Antibody mutants against a bacterial ribonuclease P protein

Target, the ribonuclease P protein component from a Gammaproteobacteria bacterium: MHDSQEQKLEFQLPKRCRLTGSAQFGAVFSQHKKVSNRHFRILVRYKHDQSDSRIGIIVSRRVSRKAVNRNRIKRQLREAFRLNRHKLKNMDLIVIAHRICETATNDELSGSVIKLLRKLES
Starting design, an antibody Fv (H: heavy chain, L: light chain, each numbered sequentially): VH: EVQLQQSGTVLARPGASVKMSCEASGYTFDLNLIHWLKKRPGQGLEWIGTILPDFGYISYNQRFKGKAKLTAVTSTSTAYMELSSLTNEDSAVYYCTRLDLLGDSGGGFDYWGQGTTLTVSS VL: DIQMTQTTSSLSASLGDRVTISCRASQDIRDFLTWYQQKPDGTVKLLIYYGSKLASGVPSRFSGSGSGTDYSLTISNLEQEDVANYFCQQSYSLPKTFGGGTKLEIK

Here is the predicted structure of the unmutated complex.
């Protein structure tokens, strides 16, 4: 089906919705609230303007020594954020993966982060 | 228990460089920011910068760009700060501190090294 | 940069007293305010974070209050071990900045 290929290409998160550079990461590291579950901790910095919400992702080597697996986890998180970001107003997020993510399935990762994102919806 | 052990007192001449160390123990090194601070007599603390080991995140106070260089070696749980082109103004006590991304300290530093005294004599 | 001001540089009080140390930010820091204790031997301990939350292992006679630009540290029932320099720090924006400190002495 032609639409499957276009949907796969549309899964990528726009660059403007990613935290980039040390200043954006540093702002969240410096000032944030936290929500957590067994798979993730999310650091949240609320912005008081009308700007897009943005995501940064930390999956350390301690979660998995295999880069392929770390990238799998990051992709699931980006996809979940992309599909839900319109419900998240004016916040910068850093998602930190816990070690249990190493063996989590894609459905478990997606469902788990979506539950946390729902806690942040206004 | 959590400890940050800093290297000993340094005596240096103007124009030289010095590299001081901060060895961490009692916690997981790679999900903790190491911050570096400067304290001169009669002045408040100044924030130099921070590093998140293994993630590639480093941020500097603009006033210390070109003066300070932060590195870390995860295998030995040690952070380093190199100060270059030393002047009398660099004479101070330098602290390394921890900000735990998995803990809750509101962006504050929950553990401090004992300080390294640098004296730059003309 | 956000300036942090502690207008009282030193404070003298008696054992058992209640003292309040003030810290003012040059702009709203949204409760991202930390209080530290630095003992005479140079060791530093985090007392209060997020404006009012007591850090683990800190005696309950320490408390933090305030919001916006004005924050206070209160020490009730002063003890000899409370002789120290007390300073605030904001973490709302980089660079992180610090108050100049308030030295507490027991007379």
């Amino acid at each position: 089906m032609h639409d499957s290929q276009e949907q796969k290409l549309e899964f990528q998160l726009p660059k403007r919705c990613r935290l980039t550079g040390s200043a954006q990461f540093g702002a969240v590291f410096s000032q944030h609230k936290k929500v957590s579950n067994r798979h993730f901790r999310i650091l949240v910095r609320y912005k008081h303007d009308q700007s897009d919400s943005r995501i940064g992702i930390i999956v350390s080597r301690r979660v998995s020594r295999k880069a392929v697996n770390r990238n799998r986890i990051k992709r699931q998180l980006r996809e979940a954020f992309r599909l839900n970001r319109h419900k998240l107003k004016n916040m910068d997020l850093i998602v930190i993966a816990h070690r249990i993510c190493e063996t989590a399935t894609n459905d478990e990762l997606s469902g788990s982060v979506i539950k946390l994102l729902r806690k942040l919806e206004s | 228990e959590v400890q940050l052990q800093q290297s000993g007192t340094v005596l240096a001449r103007p124009g030289a460089s010095v590299k001081m160390s901060c060895e961490a123990s009692g916690y997981t090194f790679d999900l903790n920011l190491i911050h570096w601070l400067k304290k001169r007599p009669g002045q408040g603390l100044e924030w130099i910068g921070t590093i998140l080991p293994d993630f590639g995140y480093i941020s500097y106070n603009q006033r210390f760009k070109g003066k300070a260089k932060l590195t870390a070696v995860t295998s030995t749980s040690t952070a380093y700060m190199e100060l270059s082109s030393l002047t009398n103004e660099d004479s101070a006590v330098y602290y390394c501190t921890r900000l735990d991304l998995l803990g809750d300290s509101g962006g504050g530093f929950d553990y401090w090294g004992q300080g390294t005294t640098l004296t730059v004599s003309s | 940069d956000i300036q942090m001001t502690q207008t009282t540089s030193s404070l003298s009080a008696s054992l058992g007293d209640r003292v309040t140390i003030s810290c003012r930010a040059s702009q709203d820091i949204r409760d991202f305010l930390t209080w530290y204790q630095q003992k005479p031997d140079g060791t530093v301990k985090l007392l209060i974070y997020y404006g009012s939350k007591l850090a683990s292992g800190v005696p309950s006679r320490f408390s933090g209050s305030g919001s916006g630009t004005d924050y206070s540290l209160t020490i009730s029932n002063l003890e000899q071990e409370d002789v120290a320099n007390y300073f605030c720090q904001q973490s709302y924006s980089l660079p992180k900045t610090f108050g100049g400190g308030t030295k507490l002495e027991i007379k």
Every structure and every effect on binding described here is computed by a prediction model; none was measured in a laboratory.

In the starting design, H:Leu33 in CDR-H1 sits against target Phe29. Would the H:L33G mutant hurt the binder's grip on the target? Yes, it is predicted to weaken binding, and the starting design remains the running best. The model cannot place H:Gly33 reliably against the target. Glycine has no side chain to cover an aromatic ring, which probably accounts for the loss.

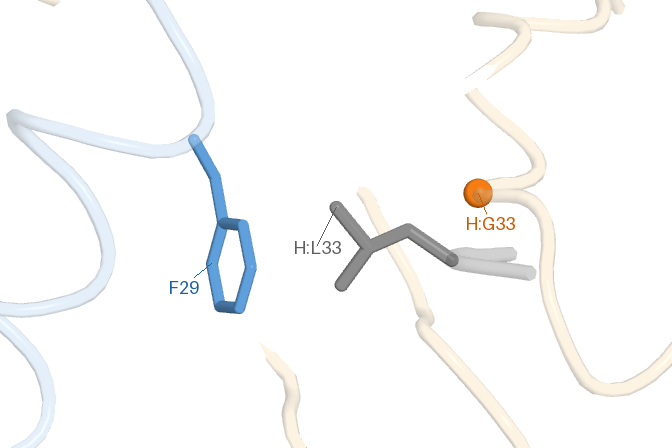
H:L33G, with the old side chain in gray, the new residue in orange and target Phe29 in blue. In every panel, a dashed line is a polar contact in that particular model; the description keeps to bonds found in a majority of the models.

H:Leu99, in CDR-H3, only comes near target Phe29. Does the H:L99E mutant enhance binding of the binder to the target? Yes, the model expects better binding, and this mutant becomes the running best. The local contacts don't explain it: H:Glu99 merely lies near target Phe29 and His32, and H:Tyr57 loses its hydrogen bond to the backbone of target Gly26. One possibility is that the new negative charge suits a surface rich in lysine and arginine.

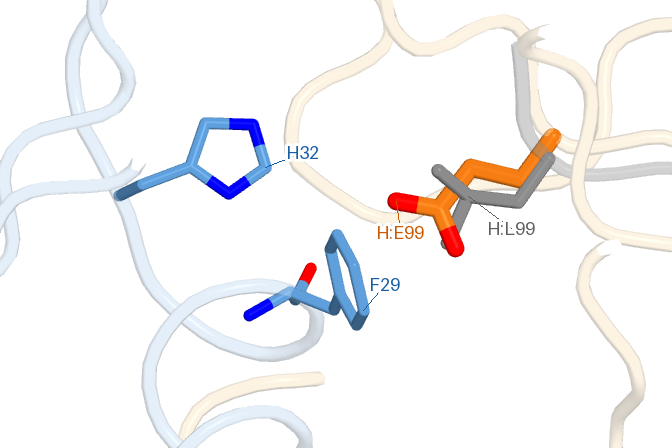
H:L99E, shown with target Phe29 and His32.

H:Ile58, in CDR-H2, makes a backbone hydrogen bond to target Ser22. What is your verdict on H:I58L: a help, a hindrance, or neither? Neither, really: predicted binding is about the same, and the running best stands. H:Leu58 is near target Ser22 but no longer bonded to it. Elsewhere, H:Phe55 gains target Phe29 and L:Tyr92 gains a backbone hydrogen bond to target Gln31, while H:Leu33, H:Tyr57 and H:Leu101 lose contacts with target Phe29, Phe25 and Ile96 respectively. These changes may roughly cancel.

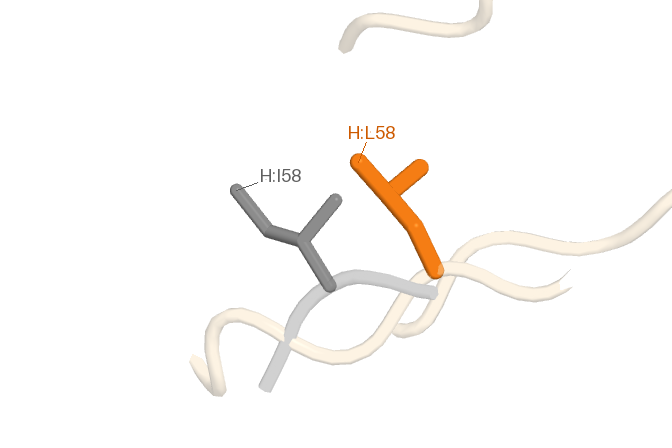
H:I58L, where no target residue is close enough to be drawn.

H:Asp100, in CDR-H3, approaches target Lys34 without a firm contact. Would the H:D100G mutant hurt the binder's grip? No, it is predicted to improve it, and it becomes the running best. H:Gly100 now makes a backbone hydrogen bond to target Lys34. H:Phe55 also reaches target Phe29 and L:Tyr92 bonds through its backbone to target Gln31, although H:Leu33 leaves target Phe29 and H:Tyr57 leaves target Ser22 and Phe25. Perhaps the small residue lets the loop come closer.

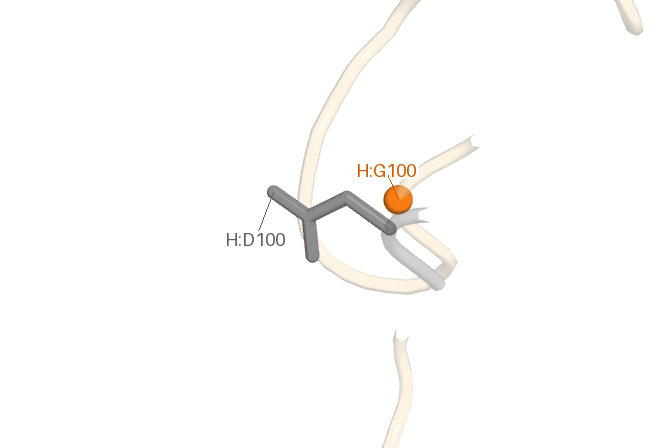
H:D100G, where no target residue is close enough to be drawn.

H:Leu52, in CDR-H2, lies against target Phe29. Does the H:L52D mutant enhance binding? No, it is predicted to reduce binding severely, so the running best is unchanged. H:Asp52 has no reliably modelled position at the interface. A likely reason is that a strongly hydrophilic side chain is a poor partner for a phenylalanine ring.

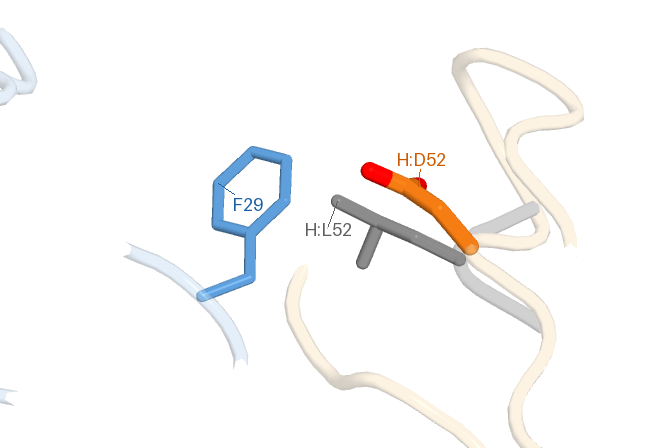
H:L52D near target Phe29, with the mutant laid onto the earlier design's pose.

The same H:Leu52, still against target Phe29, can instead take a polar side chain without charge. Could you give a verdict on H:L52N: a help, a hindrance, or neither? A hindrance, and a large one by the model's estimate; the running best stays. H:Asn52 cannot be placed with confidence either. Since the uncharged residue also fails in the prediction, negative charge alone is unlikely to be the problem; loss of the greasy side chain fits both mutants.

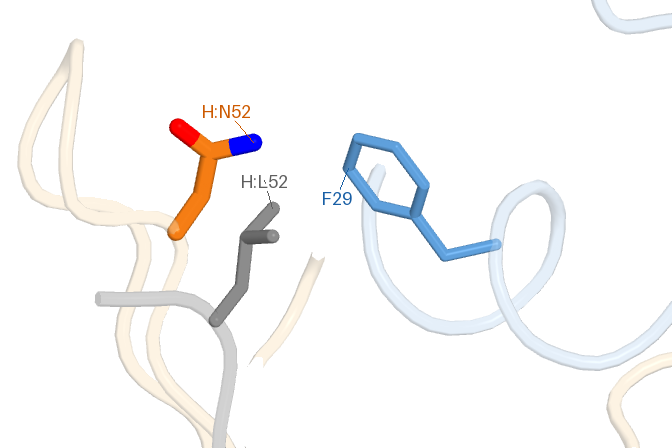
H:L52N, shown with target Phe29.

L:Phe32, in CDR-L1, rests on target Gln31, His32 and Lys33. Would the L:F32W mutant hurt the binder's grip? No, predicted binding holds steady, and the running best is kept. L:Trp32 covers target Ser30, Gln31 and His32. H:Asp54 gains contact with target Arg61, and H:Tyr57 with target Ser22 and Phe25; in exchange, H:Leu52 and H:Phe55 leave target Phe29, and H:Gly100 loses its bond to target Lys34. Both residues are large and aromatic, which may be why the swap is tolerated.

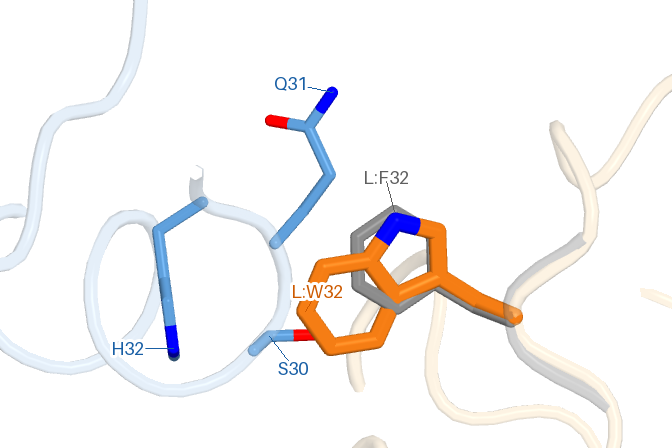
L:F32W with target Ser30, Gln31 and His32, the old binder laid onto the new pose.

H:Leu102, in CDR-H3, has no steady target contact in the running best. Does the H:L102I mutant enhance binding? No, binding is predicted to be essentially unaltered, and the running best remains. H:Ile102 comes only near target Ser36. Leucine and isoleucine are similar in size and greasiness, so a small effect is unsurprising.

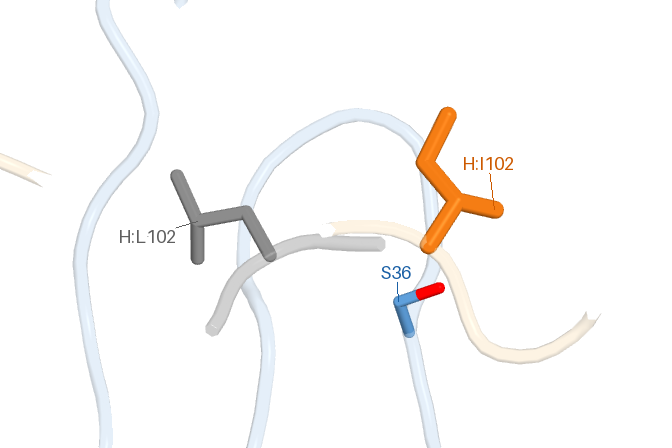
H:L102I with target Ser36, the old binder laid onto the new pose.

L:Tyr92, in CDR-L3, sits against target Gln31 and makes a backbone hydrogen bond to it. What is the verdict on L:Y92H: a help, a hindrance, or neither? Neither, according to the prediction, and the running best is not replaced. L:His92 keeps the backbone bond and adds another hydrogen bond to target Gln31 in place of the packing. H:Leu31 also gains target Ser60, and H:Leu101 gains target Ile96. Polar histidine can plausibly satisfy a polar glutamine about as well as tyrosine does.

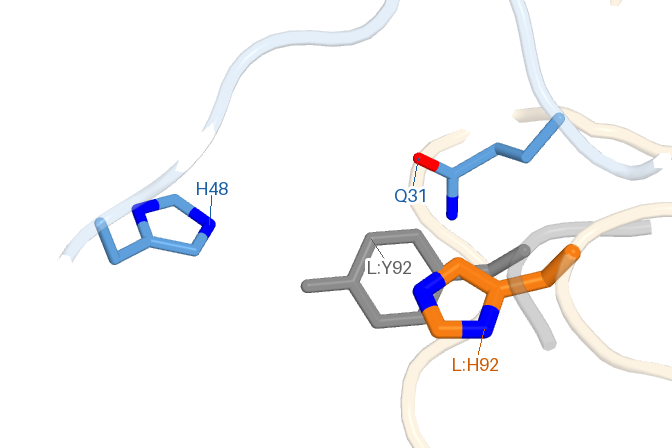
L:Y92H, shown with target Gln31 and His48.

H:Leu102, still without a steady contact, can also be made aromatic. Would the H:L102F mutant hurt the binder's grip? Yes, weaker binding is predicted, and the running best stays. Yet H:Phe102 lies against target Arg41 and His98, and H:Leu101 gains a backbone hydrogen bond to target Arg41. The contacts therefore don't explain the loss; the larger side chain may carry a cost they don't show.

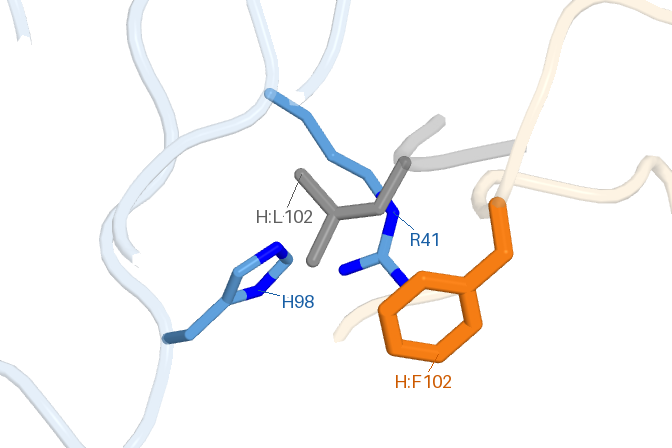
H:L102F with target Arg41 and His98, the old binder laid onto the new pose.

H:Asp104, in CDR-H3, is near target Lys34 but not firmly engaged. Does the H:D104N mutant enhance binding? No, the model sees binding as about the same, and the running best holds. H:Asn104 stays similarly near target Lys34, while L:Arg30 loses its packing against target His48. With no firm contact at the start, the lost charge may simply matter little in this pose.

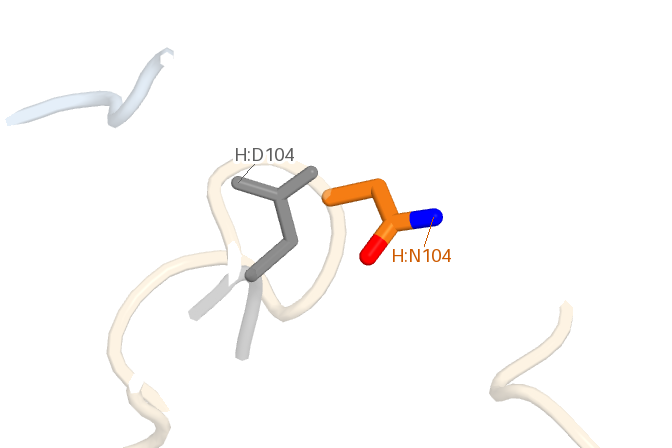
H:D104N, the old binder laid onto the new pose, with no target residue close enough to be drawn.

H:Gly107, late in CDR-H3, has no steady target contact. Could you give a verdict on H:G107N: a help, a hindrance, or neither? A help, and a large one as predicted; this mutant becomes the running best. H:Asn107 hydrogen-bonds to target His32, including its backbone. Backbone bonds also appear from H:Leu101 to target Arg41 and from H:Gly106 to target Lys34, and L:Lys96 bonds to the backbone of target Ser30; L:Tyr92 loses its packing on target Gln31. The likely reason is that a polar side chain supplies bonds that glycine, lacking one, cannot.

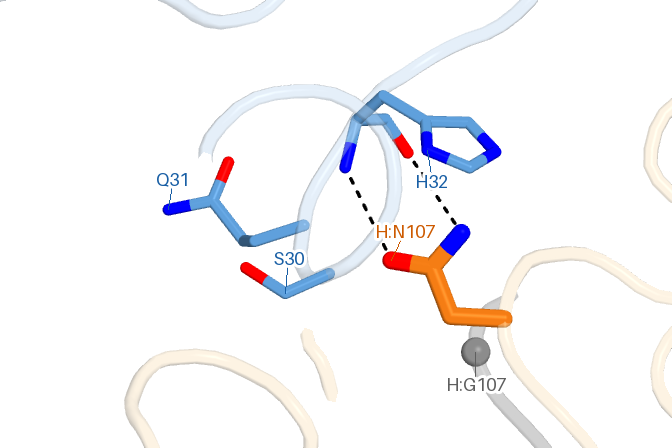
H:G107N, shown with target Ser30, Gln31 and His32.

H:Leu101, in CDR-H3, now covers target Phe29 and Leu43 and makes a backbone hydrogen bond to target Arg41. Would the H:L101A mutant hurt the binder's grip? Yes, it is predicted to weaken binding, and the running best is retained. H:Ala101 keeps only the backbone bond, and the pose shifts. H:Leu102 loses its contacts with target Arg41 and Ile96, although H:Asp30 bonds to target Ser60 and H:Leu31 gains target Arg41 and Ile96. Alanine is probably too small to fill leucine's greasy contact.

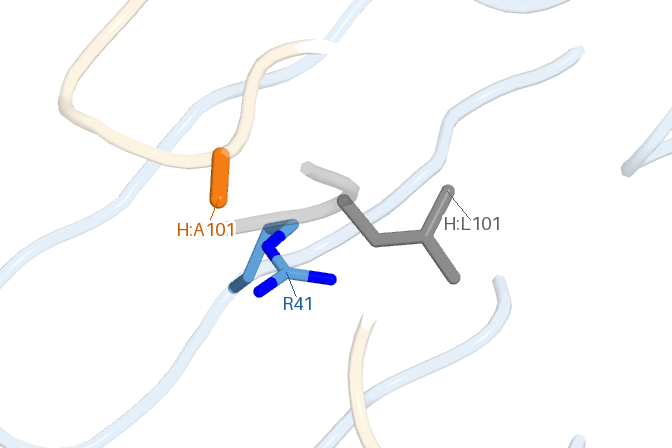
H:L101A with target Arg41, the old binder laid onto the new pose.

H:Gly106, in CDR-H3, makes a backbone hydrogen bond to target Lys34. Does the H:G106R mutant enhance binding? No, a severe loss is predicted, and the running best stays. H:Arg106 keeps that bond, and L:Tyr92 regains target Gln31. However, H:Leu102 loses its backbone bond to target Arg41, H:Gly103 loses its bond to target Lys34, and H:Asp104 loses its salt bridge with target Arg41. A bulky positive side chain beside target lysine and arginine is a likely cause.

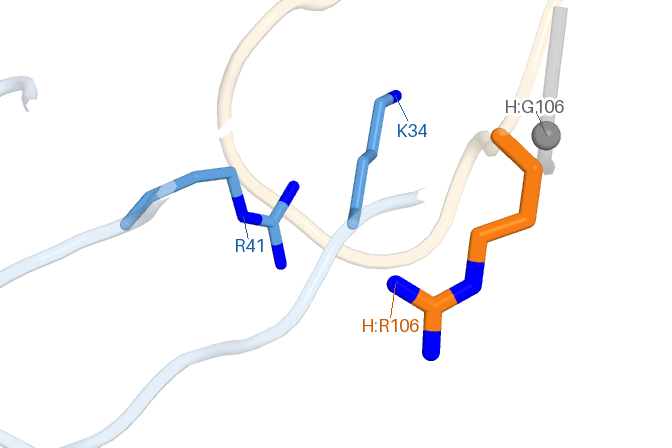
H:G106R, shown with target Lys34 and Arg41.

H:Asp30, in CDR-H1, forms a salt bridge with target Arg62. What is the verdict on H:D30E: a help, a hindrance, or neither? Neither: predicted binding is about the same, and the running best is not replaced. H:Glu30 keeps the salt bridge and also rests against target Arg62. Both side chains are acidic, so the essential attraction is probably preserved.

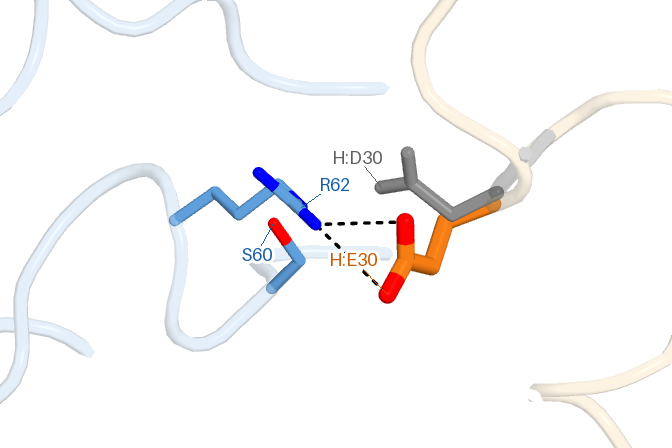
H:D30E, shown with target Ser60 and Arg62.

The best design overall is therefore the H:G107N mutant, which also carries H:L99E and H:D100G. It is predicted to bind far better than the starting design.
Final design: VH: EVQLQQSGTVLARPGASVKMSCEASGYTFDLNLIHWLKKRPGQGLEWIGTILPDFGYISYNQRFKGKAKLTAVTSTSTAYMELSSLTNEDSAVYYCTREGLLGDSGNGFDYWGQGTTLTVSS VL: DIQMTQTTSSLSASLGDRVTISCRASQDIRDFLTWYQQKPDGTVKLLIYYGSKLASGVPSRFSGSGSGTDYSLTISNLEQEDVANYFCQQSYSLPKTFGGGTKLEIK

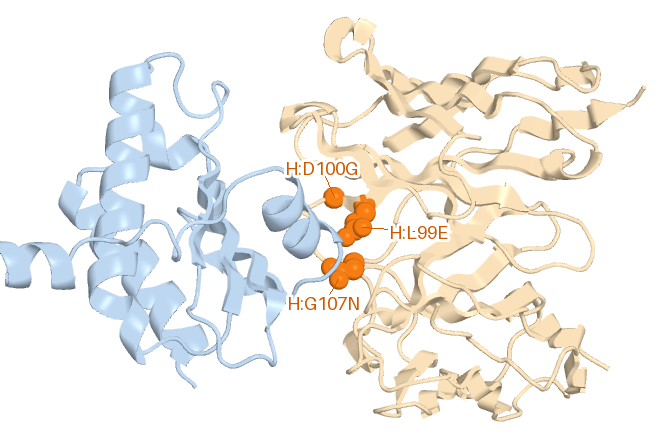
The whole final complex, with the target in pale blue, the binder in pale orange and the side chains that differ from the start as orange spheres.

What does this target want from a binder? The predictions favor greasy side chains around target Phe29: leucine at H:52 and H:101, and, at least in the starting design, at H:33. Glycine, alanine or polar replacements there are best avoided. In CDR-H3, they favor glutamate at H:99, for reasons the contacts leave open, and glycine at H:100, where the backbone meets target Lys34. Asparagine at H:107 is favored for its bonds to target His32. H:106 should stay small, and arginine there is to be avoided. H:102 accepts leucine or isoleucine, but phenylalanine looks too costly.

Other positions are more forgiving. An acid at H:30 suits target Arg62, whether aspartate or glutamate; a large aromatic suits L:32; tyrosine or histidine serves at L:92; and H:58 takes isoleucine or leucine. H:104 tolerated asparagine, but that was tried before H:Asp104 formed its modelled salt bridge with target Arg41, so keeping the aspartate is the cautious choice.